The starting design is a 63-residue minibinder aimed at an archaeal GINS subunit domain-containing protein. Nothing here was measured at the bench: every structure and every outcome is a computed prediction.

Target sequence: MLNSTDLSKVHNTGFELEDVKVTFLHDIKINVAGVDVEGKQGEILNIPRWVANVLEYEKHVNIEDTDMVVELKQATVKENVQGEFELATLEPHFYVRLLSYMKKLPKDDYDKVESMLNSLVRKRQGKIIHLADSSKLTADLSQKLTLEERSFYEKIYNTSIDFKKQILGDKK

Starting design: SMKYTRVDGFLVIEELEEKLQEEYEKKLDLLREQKQKYIDQGIYNKDFYYTTSLIDKLLYPNQ

Backbone model:
């Protein structure tokens, strides 16, 4: 039986396979598993995040992550000014990227960001439930949703359809 | 800690390349396992096609 944890593993893996900007702390040359990384000290390159994570742990690079607090604040403002049934656009890996960023925060900052994230999620969840109850996911709407939200939308829509079939019966 | 050598001024770390190879294989295995779970459930709705297509793009990016 599939659950949200199983799907989250796929989304996180997809995020880790994407490139991230790093600054090299040493001259390093790596050639493994189809990954060719060659960087000189002080050089800024984009490399796969899963490679960057290992190199950062070993103190060979610094990962240059985006300031996700600013992005979260901007997303929250945009979401609040949109109409009740209109979603602002979030990039597909927004939540995975934000949660990864939050792991590095001191506790007080973590709690503040978590509170803002909860507010954004609750607002978007309500809009998604309302929209998914009445319509199939279109390509245009899909472009506004994160990967997790696209999956959630489809589950709500399918549940709504199953309920209607229970009451109204199966139609040809 | 890992042992390092220098080749033409570059730091070469055989243990790091082995670690990276293992991490890559784990990610591919995780994706294959998740795809198999979707296949085993036997429900071919939009969520199934969306997720398995995403997994295939990650497993076979040059197709």
């Amino acid at each position: 039986m599939l659950n949200s944890t199983d799907l989250s593993k796929v989304h996180n893996t997809g995020f880790e396979l994407e490139d991230v900007k790093v600054t090299f702390l040493h001259d390093i040359k790596i050639n493994v598993a189809g990954v060719d990384v060659e960087g000189k000290q002080g050089e800024i390159l984009n490399i796969p995040r899963w490679v960057a994570n290992v190199l950062e742990y070993e103190k060979h690079v610094n990962i240059e992550d985006t300031d996700m607090v600013v992005e979260l604040k901007q997303a929250t403002v945009k979401e609040n000014v949109q109409g009740e049934f209109e979603l602002a656009t979030l990039e597909p890996h927004f939540y995975v990227r934000l949660l990864s960023y939050m792991k590095k925060l001191p506790k007080d900052d973590y709690d503040k960001v978590e509170s803002m994230l909860n507010s954004l999620v609750r607002k978007r969840q309500g809009k998604i439930i309302h929209l998914a109850d009445s319509s199939k996911l279109t390509a245009d709407l899909s472009q506004k949703l994160t990967l997790e939200e696209r999956s959630f939308y489809e589950k709500i829509y399918n549940t709504s359809i199953d309920f209607k079939k229970q009451i109204l019966g199966d139609k040809k | 800690s890992m042992k390092y050598t220098r080749v033409d001024g570059f730091l070469v770390i055989e243990e790091l390349e082995e670690k990276l190879q293992e991490e890559y294989e784990k990610k591919l295995d995780l994706l294959r396992e998740q795809k198999q779970k979707y296949i085993d459930q036997g429900i071919y709705n939009k969520d199934f096609y969306y997720t398995t297509s995403l997994i295939d793009k990650l497993l076979y990016p040059n197709q």

The binder's long first helix lies across the target, resting L16 and L20 on a hydrophobic patch formed by target I30, V32, W50, V51, V54 and L55. At one end, a short binder strand runs beside target residues 27 to 29. At the other, the binder's second helix joins the first along the target helix that carries V10.

## K19M

Binder K19, in the first helix, lies against target V54 and forms a salt bridge with E58. Does K19M compromise binding?

No, predicted binding is intact. Methionine only grazes those two residues, while binder L31 and Y50 pick up contacts elsewhere. The salt bridge seems dispensable, but the starting design remains the best design so far.

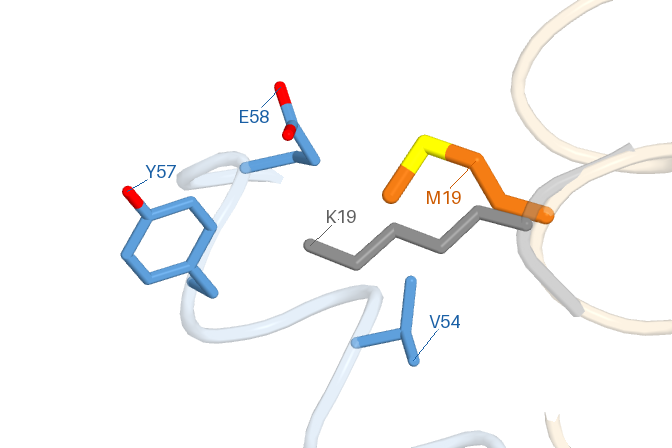
K19M beside target V54, Y57 and E58, with the old side chain gray, the new one orange and target residues blue. These views use one predicted model apiece and draw its polar contacts as dashes; only those that persist from model to model count as bonds in the text.

## L30I

Further along that helix, L30 touches target K9. What is your call on L30I: keep, cut or indifferent?

Indifferent; computed binding is flat, so leucine stays. Isoleucine just brushes target K9 and T13, which suggests that close packing here contributes little.

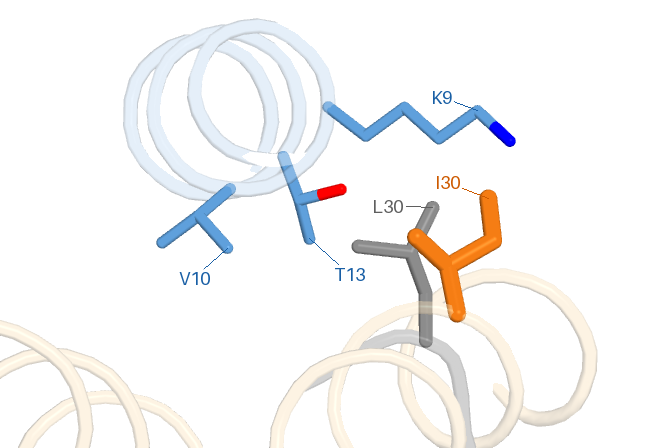
L30I with target K9, V10 and T13.

## N45D

Binder N45 sits in the loop between the helices, with no lasting target contact. Suppose N45D were present: would this be a poorer binder?

No, it is predicted to be about as good, and the swap is set aside. Binder L31 gains a contact with target V10, but the aspartate finds no steady partner, probably leaving its charge with little to do.

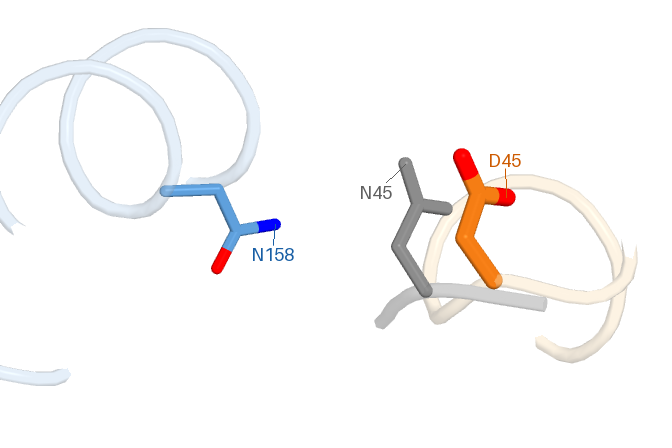
N45D near target N158.

## L16M

Binder L16, early in the first helix, rests on target I30 and L55. What is the effect of L16M on binding?

Neutral, as modelled, so leucine is retained. Methionine meets target V54, L55 and E58, while binder L11 gains target I28 and binder E23 loses target W50. One sizeable hydrophobic side chain can apparently stand in for another.

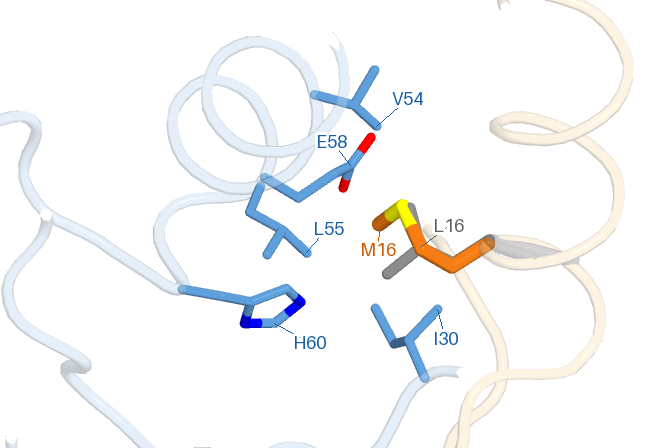
L16M among target I30, V54, L55, E58 and H60.

## E17Q

Binder E17, next in the helix, hydrogen-bonds to the backbone of target N31. Could you check whether E17Q gives the target a stronger partner?

It gives an equivalent one in the prediction and is not adopted. Glutamine leans on target I30 instead of making the hydrogen bond, perhaps an even trade.

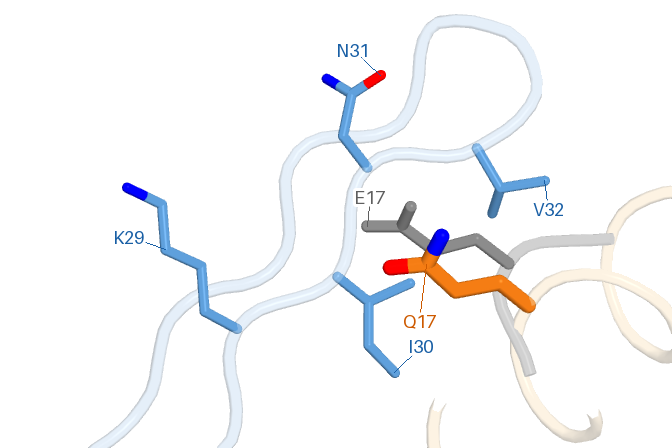
E17Q with target K29, I30, N31 and V32.

## Y4Q

Binder Y4 lies in a loop and has no stable hold on the target. Is the Y4Q mutant an improvement over the best design so far?

No, its predicted binding is on par. Glutamine does not engage the target either, which likely explains the tie, and the starting design stands.

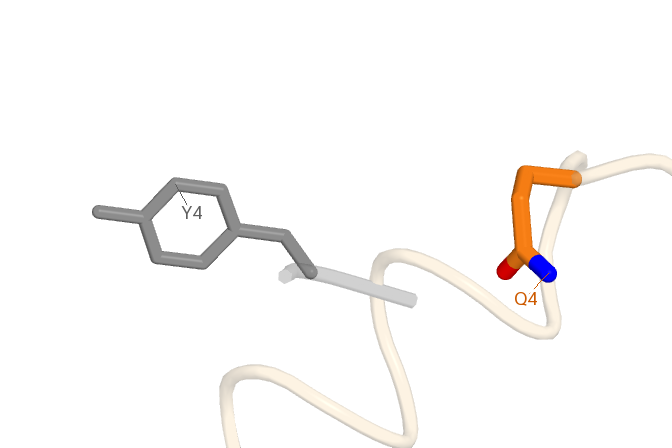
Y4Q, with the old binder overlaid on the new pose and no target residue close enough to draw.

## L11M

Binder L11, in the second strand, shares a backbone hydrogen bond with target D27. Can you tell whether L11M compromises binding?

It doesn't; it greatly strengthens predicted binding, making this the best design so far. M11 keeps the bond, adds another to the backbone of target K29, and settles against H26 and I28. The flexible, unbranched side chain may fit where leucine cannot, letting the two backbones pair more fully.

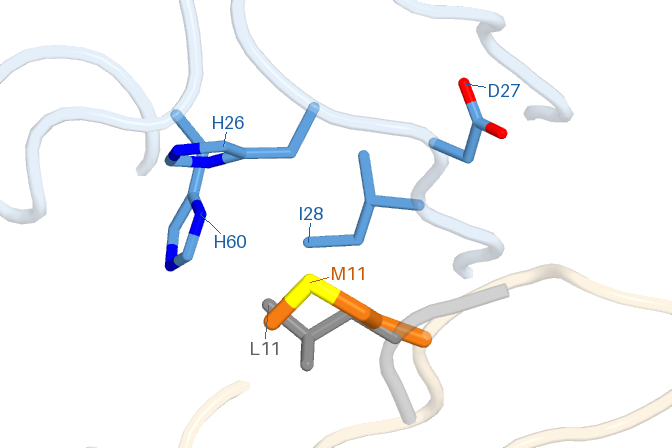
L11M with target H26, D27, I28 and H60.

## F10K

Its strand neighbor F10 spreads over target D27, I28, K29, E38 and K40. With M11 in place, is F10K one to keep, cut or shrug at?

Cut; modelled binding worsens sharply. Lysine makes no lasting contact, and binder M11 loses target H26, I28 and the bond to D27, although binder I13 and E17 gain some packing. The broad aromatic ring probably holds this strand down in a way a mobile, charged chain cannot.

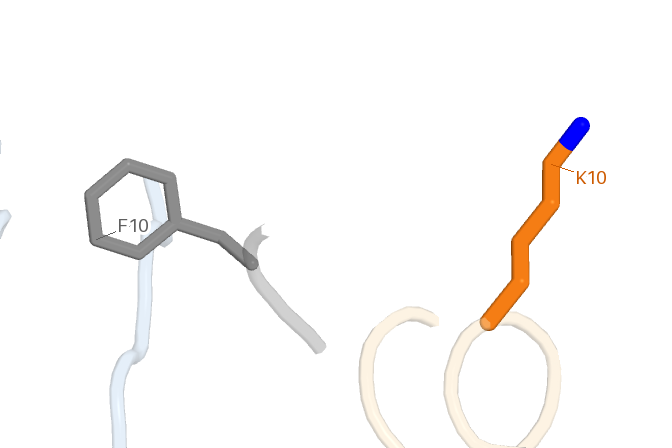
F10K, with the old binder superimposed on the new pose and no target residue within drawing range.

## Q21R

Binder Q21, in the first helix, lies against target V32. Would Q21R make this a poorer binder?

Yes, a far poorer one by prediction, so glutamine stays. Arginine still touches V32, and binder M11 loses target H26. The added bulk and charge may suit this nonpolar spot badly, but the contacts do not explain so large a drop.

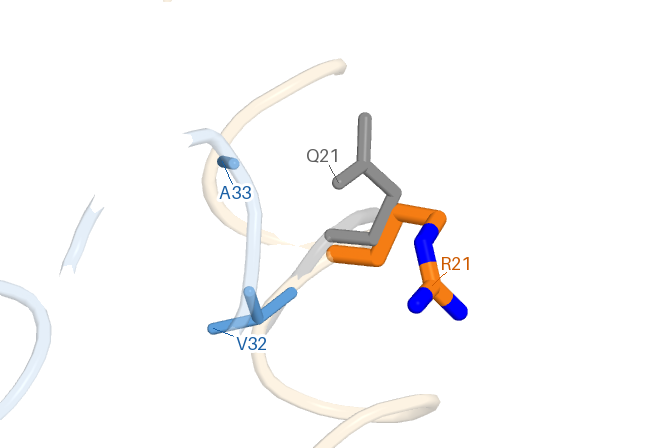
Q21R beside target V32 and A33.

## L30F with M11

In the L11M design, binder L30 still rests on target K9. What verdict describes the effect of L30F?

Neutral is the prediction, and the swap is left out. The ring covers target K9 and V10, binder Q34 reaches target L2, and binder Y50 hydrogen-bonds to the backbone of target L147. Extra contacts need not make a better design.

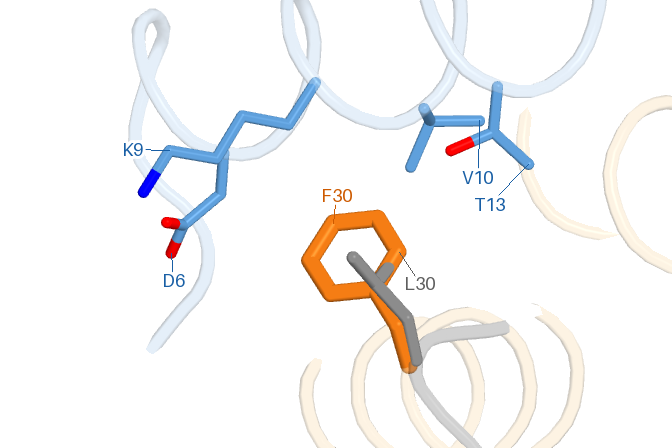
L30F with target D6, K9, V10 and T13.

## L16S

Binder L16 now touches target I30, L55 and E58. Does L16S offer the target a stronger partner?

No, a weaker one is predicted, and it is dropped. Serine loses hold of the target and the binder shifts: its M2 and Y4 make new contacts, while its F10 leaves target D27, I28 and E38. A small polar group is probably unable to cover the hydrophobic patch.

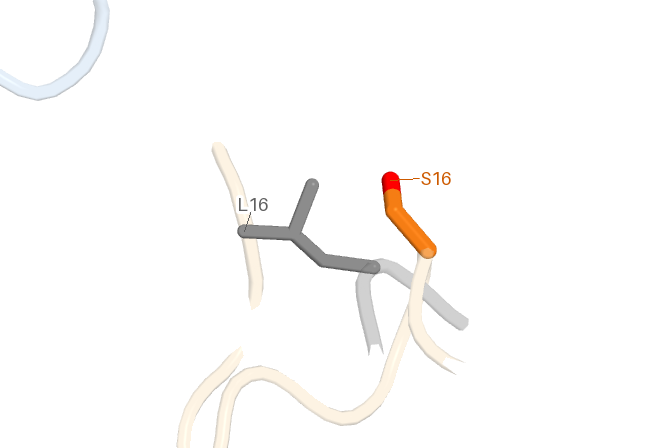
L16S, with the old binder laid over the new pose and no target residue near enough to show.

## L16A

Binder L16 therefore remains against target I30, L55 and E58. Is the L16A mutant an improvement on the best design so far?

No, it is a large predicted step backward and is discarded. The mutant cannot be placed on the target reliably, so its contacts are uncertain. With methionine tolerated and both small residues costly, the position seems to need hydrophobic bulk.

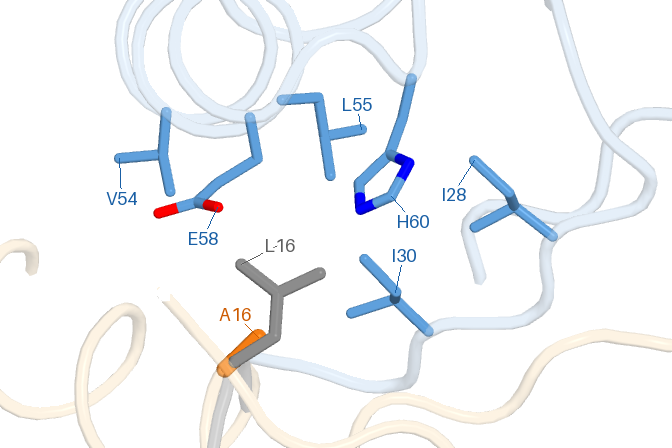
L16A with target I28, I30, V54, L55, E58 and H60.

## K46S

Binder K46, at the start of the second helix, only skims target N158. Is binding compromised by K46S?

No, predicted binding is strengthened, and L11M+K46S becomes the best design so far. Serine hydrogen-bonds to target E154 and N158, while binder Y38, N45 and D47 engage target K155, N158 and E154, respectively. The short polar side chain may let this end of the helix draw closer.

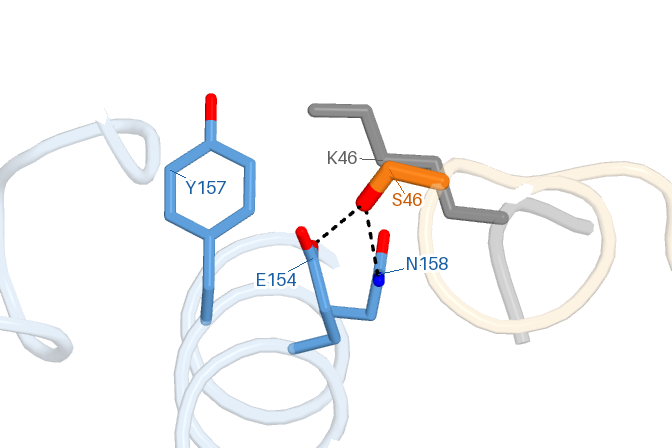
K46S with target E154, Y157 and N158.

## L30F with M11 and S46

Binder L30 keeps its contact with target K9 in this design. What is the call on L30F here: keep, cut or indifferent?

Indifferent; expected binding is flat, and leucine remains. Phenylalanine spans target D6, K9 and V10, and binder Q21 bonds to the backbone of target A33. Binder E23, K27 and L54 lose packing, however, so gains and losses may cancel.

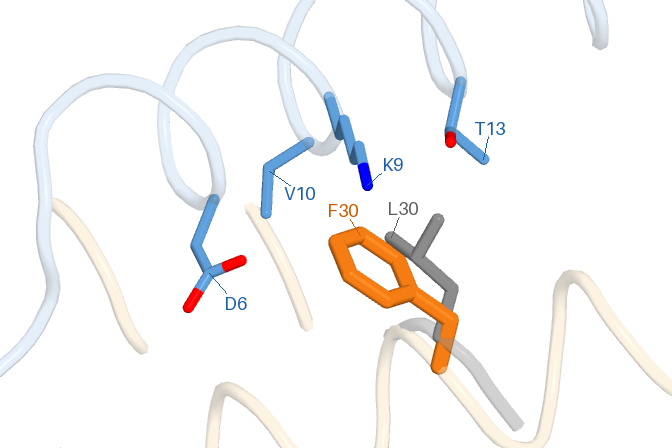
L30F beside target D6, K9, V10 and T13.

## T51I

Binder T51, in the second helix, makes only glancing contact with target L7. Suppose T51I were present: would the binder be poorer?

No, it is predicted to be far better, and L11M+K46S+T51I is carried forward. Isoleucine presses against target V10, plausibly a better match for valine than threonine with its hydroxyl. Contacts also rearrange elsewhere, with gains at binder L16, E17 and Q34 and losses at L31, Y38 and N45.

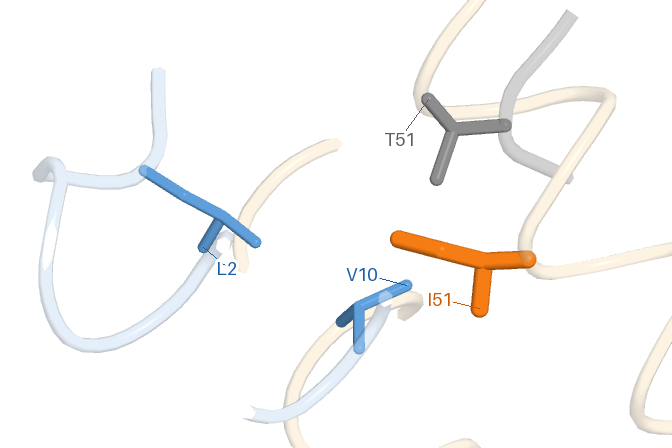
T51I with target L2 and V10, the old binder overlaid on the new pose.

## K19R

Binder K19 still forms its salt bridge with target E58. How does K19R affect binding?

Neutrally, according to the prediction, so lysine stays. Arginine makes the same bridge. Since uncharged methionine also tied earlier, this charge pair probably carries little weight.

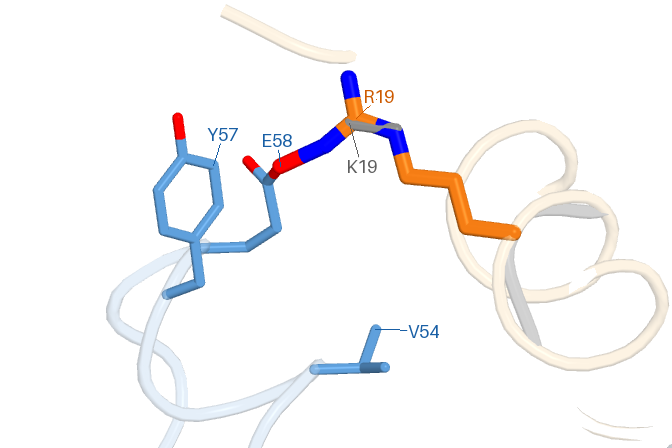
K19R with target V54, Y57 and E58.

## I43G

Binder I43, in the loop between the helices, touches target M1. Could you check whether I43G yields a stronger partner?

It yields an equivalent one, as computed, and is not kept. Glycine gives up the contact, but binder Y38 takes over at target M1, which may make up the loss.

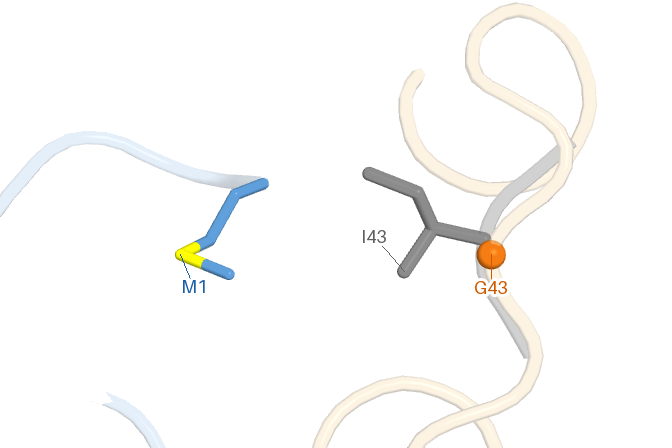
I43G near target M1.

## Y50L

Binder Y50, in the second helix, lies against target V10, H11 and L147. Does the Y50L mutant improve on the best design so far?

No, modelled binding is on par, and tyrosine stays. Leucine retains only target L147, while the backbone of binder S46 gains a hydrogen bond to target E154. The aromatic ring appears not to be essential.

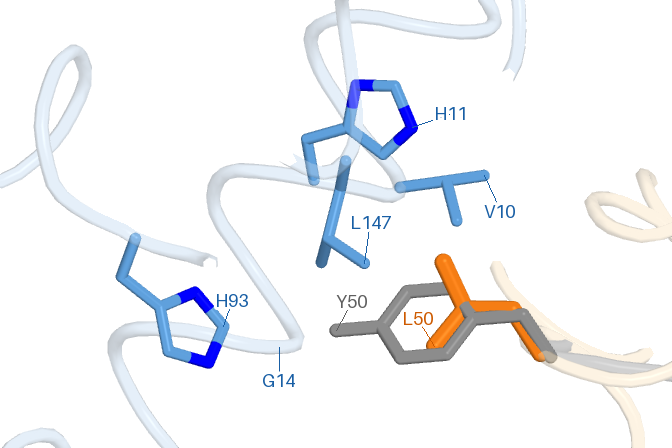
Y50L with target V10, H11, G14, H93 and L147.

## L30F with M11, S46 and I51

Binder L30 continues to lean on target K9. Does L30F compromise binding in this setting?

No, predicted binding is intact, though no better, so the swap is passed over. The ring touches target K9 and V10; binder Y38 and S46 gain contacts as K27 and D47 lose some. Position 30 seems indifferent among the hydrophobic side chains tried.

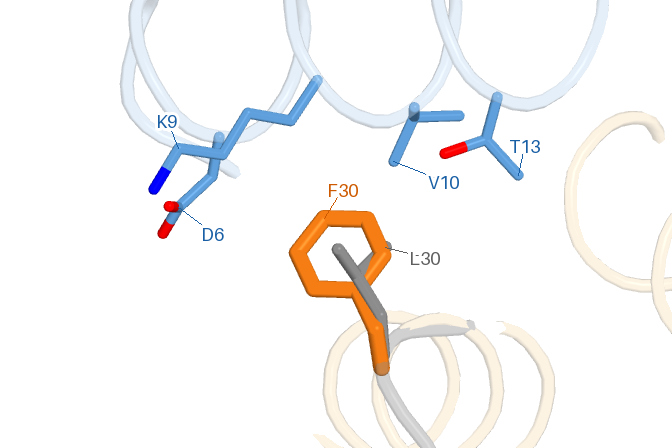
L30F against target D6, K9, V10 and T13.

## What the target wants

The best design overall is L11M+K46S+T51I. It is predicted to bind far better than the start, with a confidently modelled interface.

Final design: SMKYTRVDGFMVIEELEEKLQEEYEKKLDLLREQKQKYIDQGIYNSDFYYITSLIDKLLYPNQ

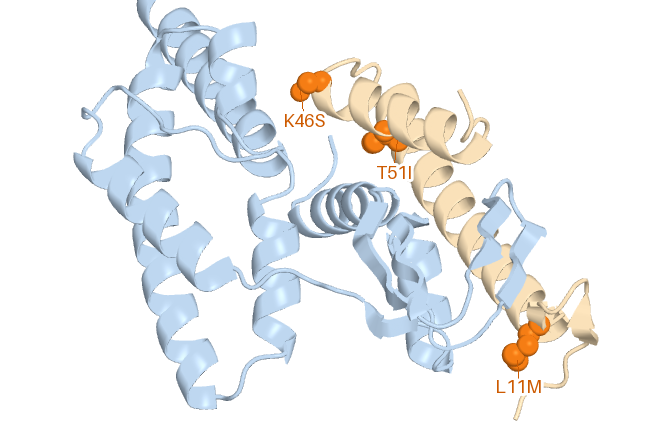
The whole final complex, with the target pale blue, the binder pale orange and the side chains that differ from the start as orange spheres.

The predictions favor a binder that holds three areas together. Along target residues 26 to 29, they favor a paired strand with aromatic F10 and flexible, hydrophobic M11. On the patch around target I30 and L55, they favor leucine or methionine at binder position 16, with glutamine over arginine at 21. Binder L20 and Y24 also cover this area, though neither was varied. In the binder's second helix, they favor a small hydrogen-bonding serine at 46, facing target E154, and a hydrophobic isoleucine at 51, facing target V10.

The swaps tried at binder positions 4, 17, 19, 30, 43, 45 and 50 make little computed difference, even when they add contacts or remove a salt bridge. The changes to avoid, by these predictions, are replacing the ring at 10 with lysine, shrinking 16 to serine or alanine, and putting arginine at 21.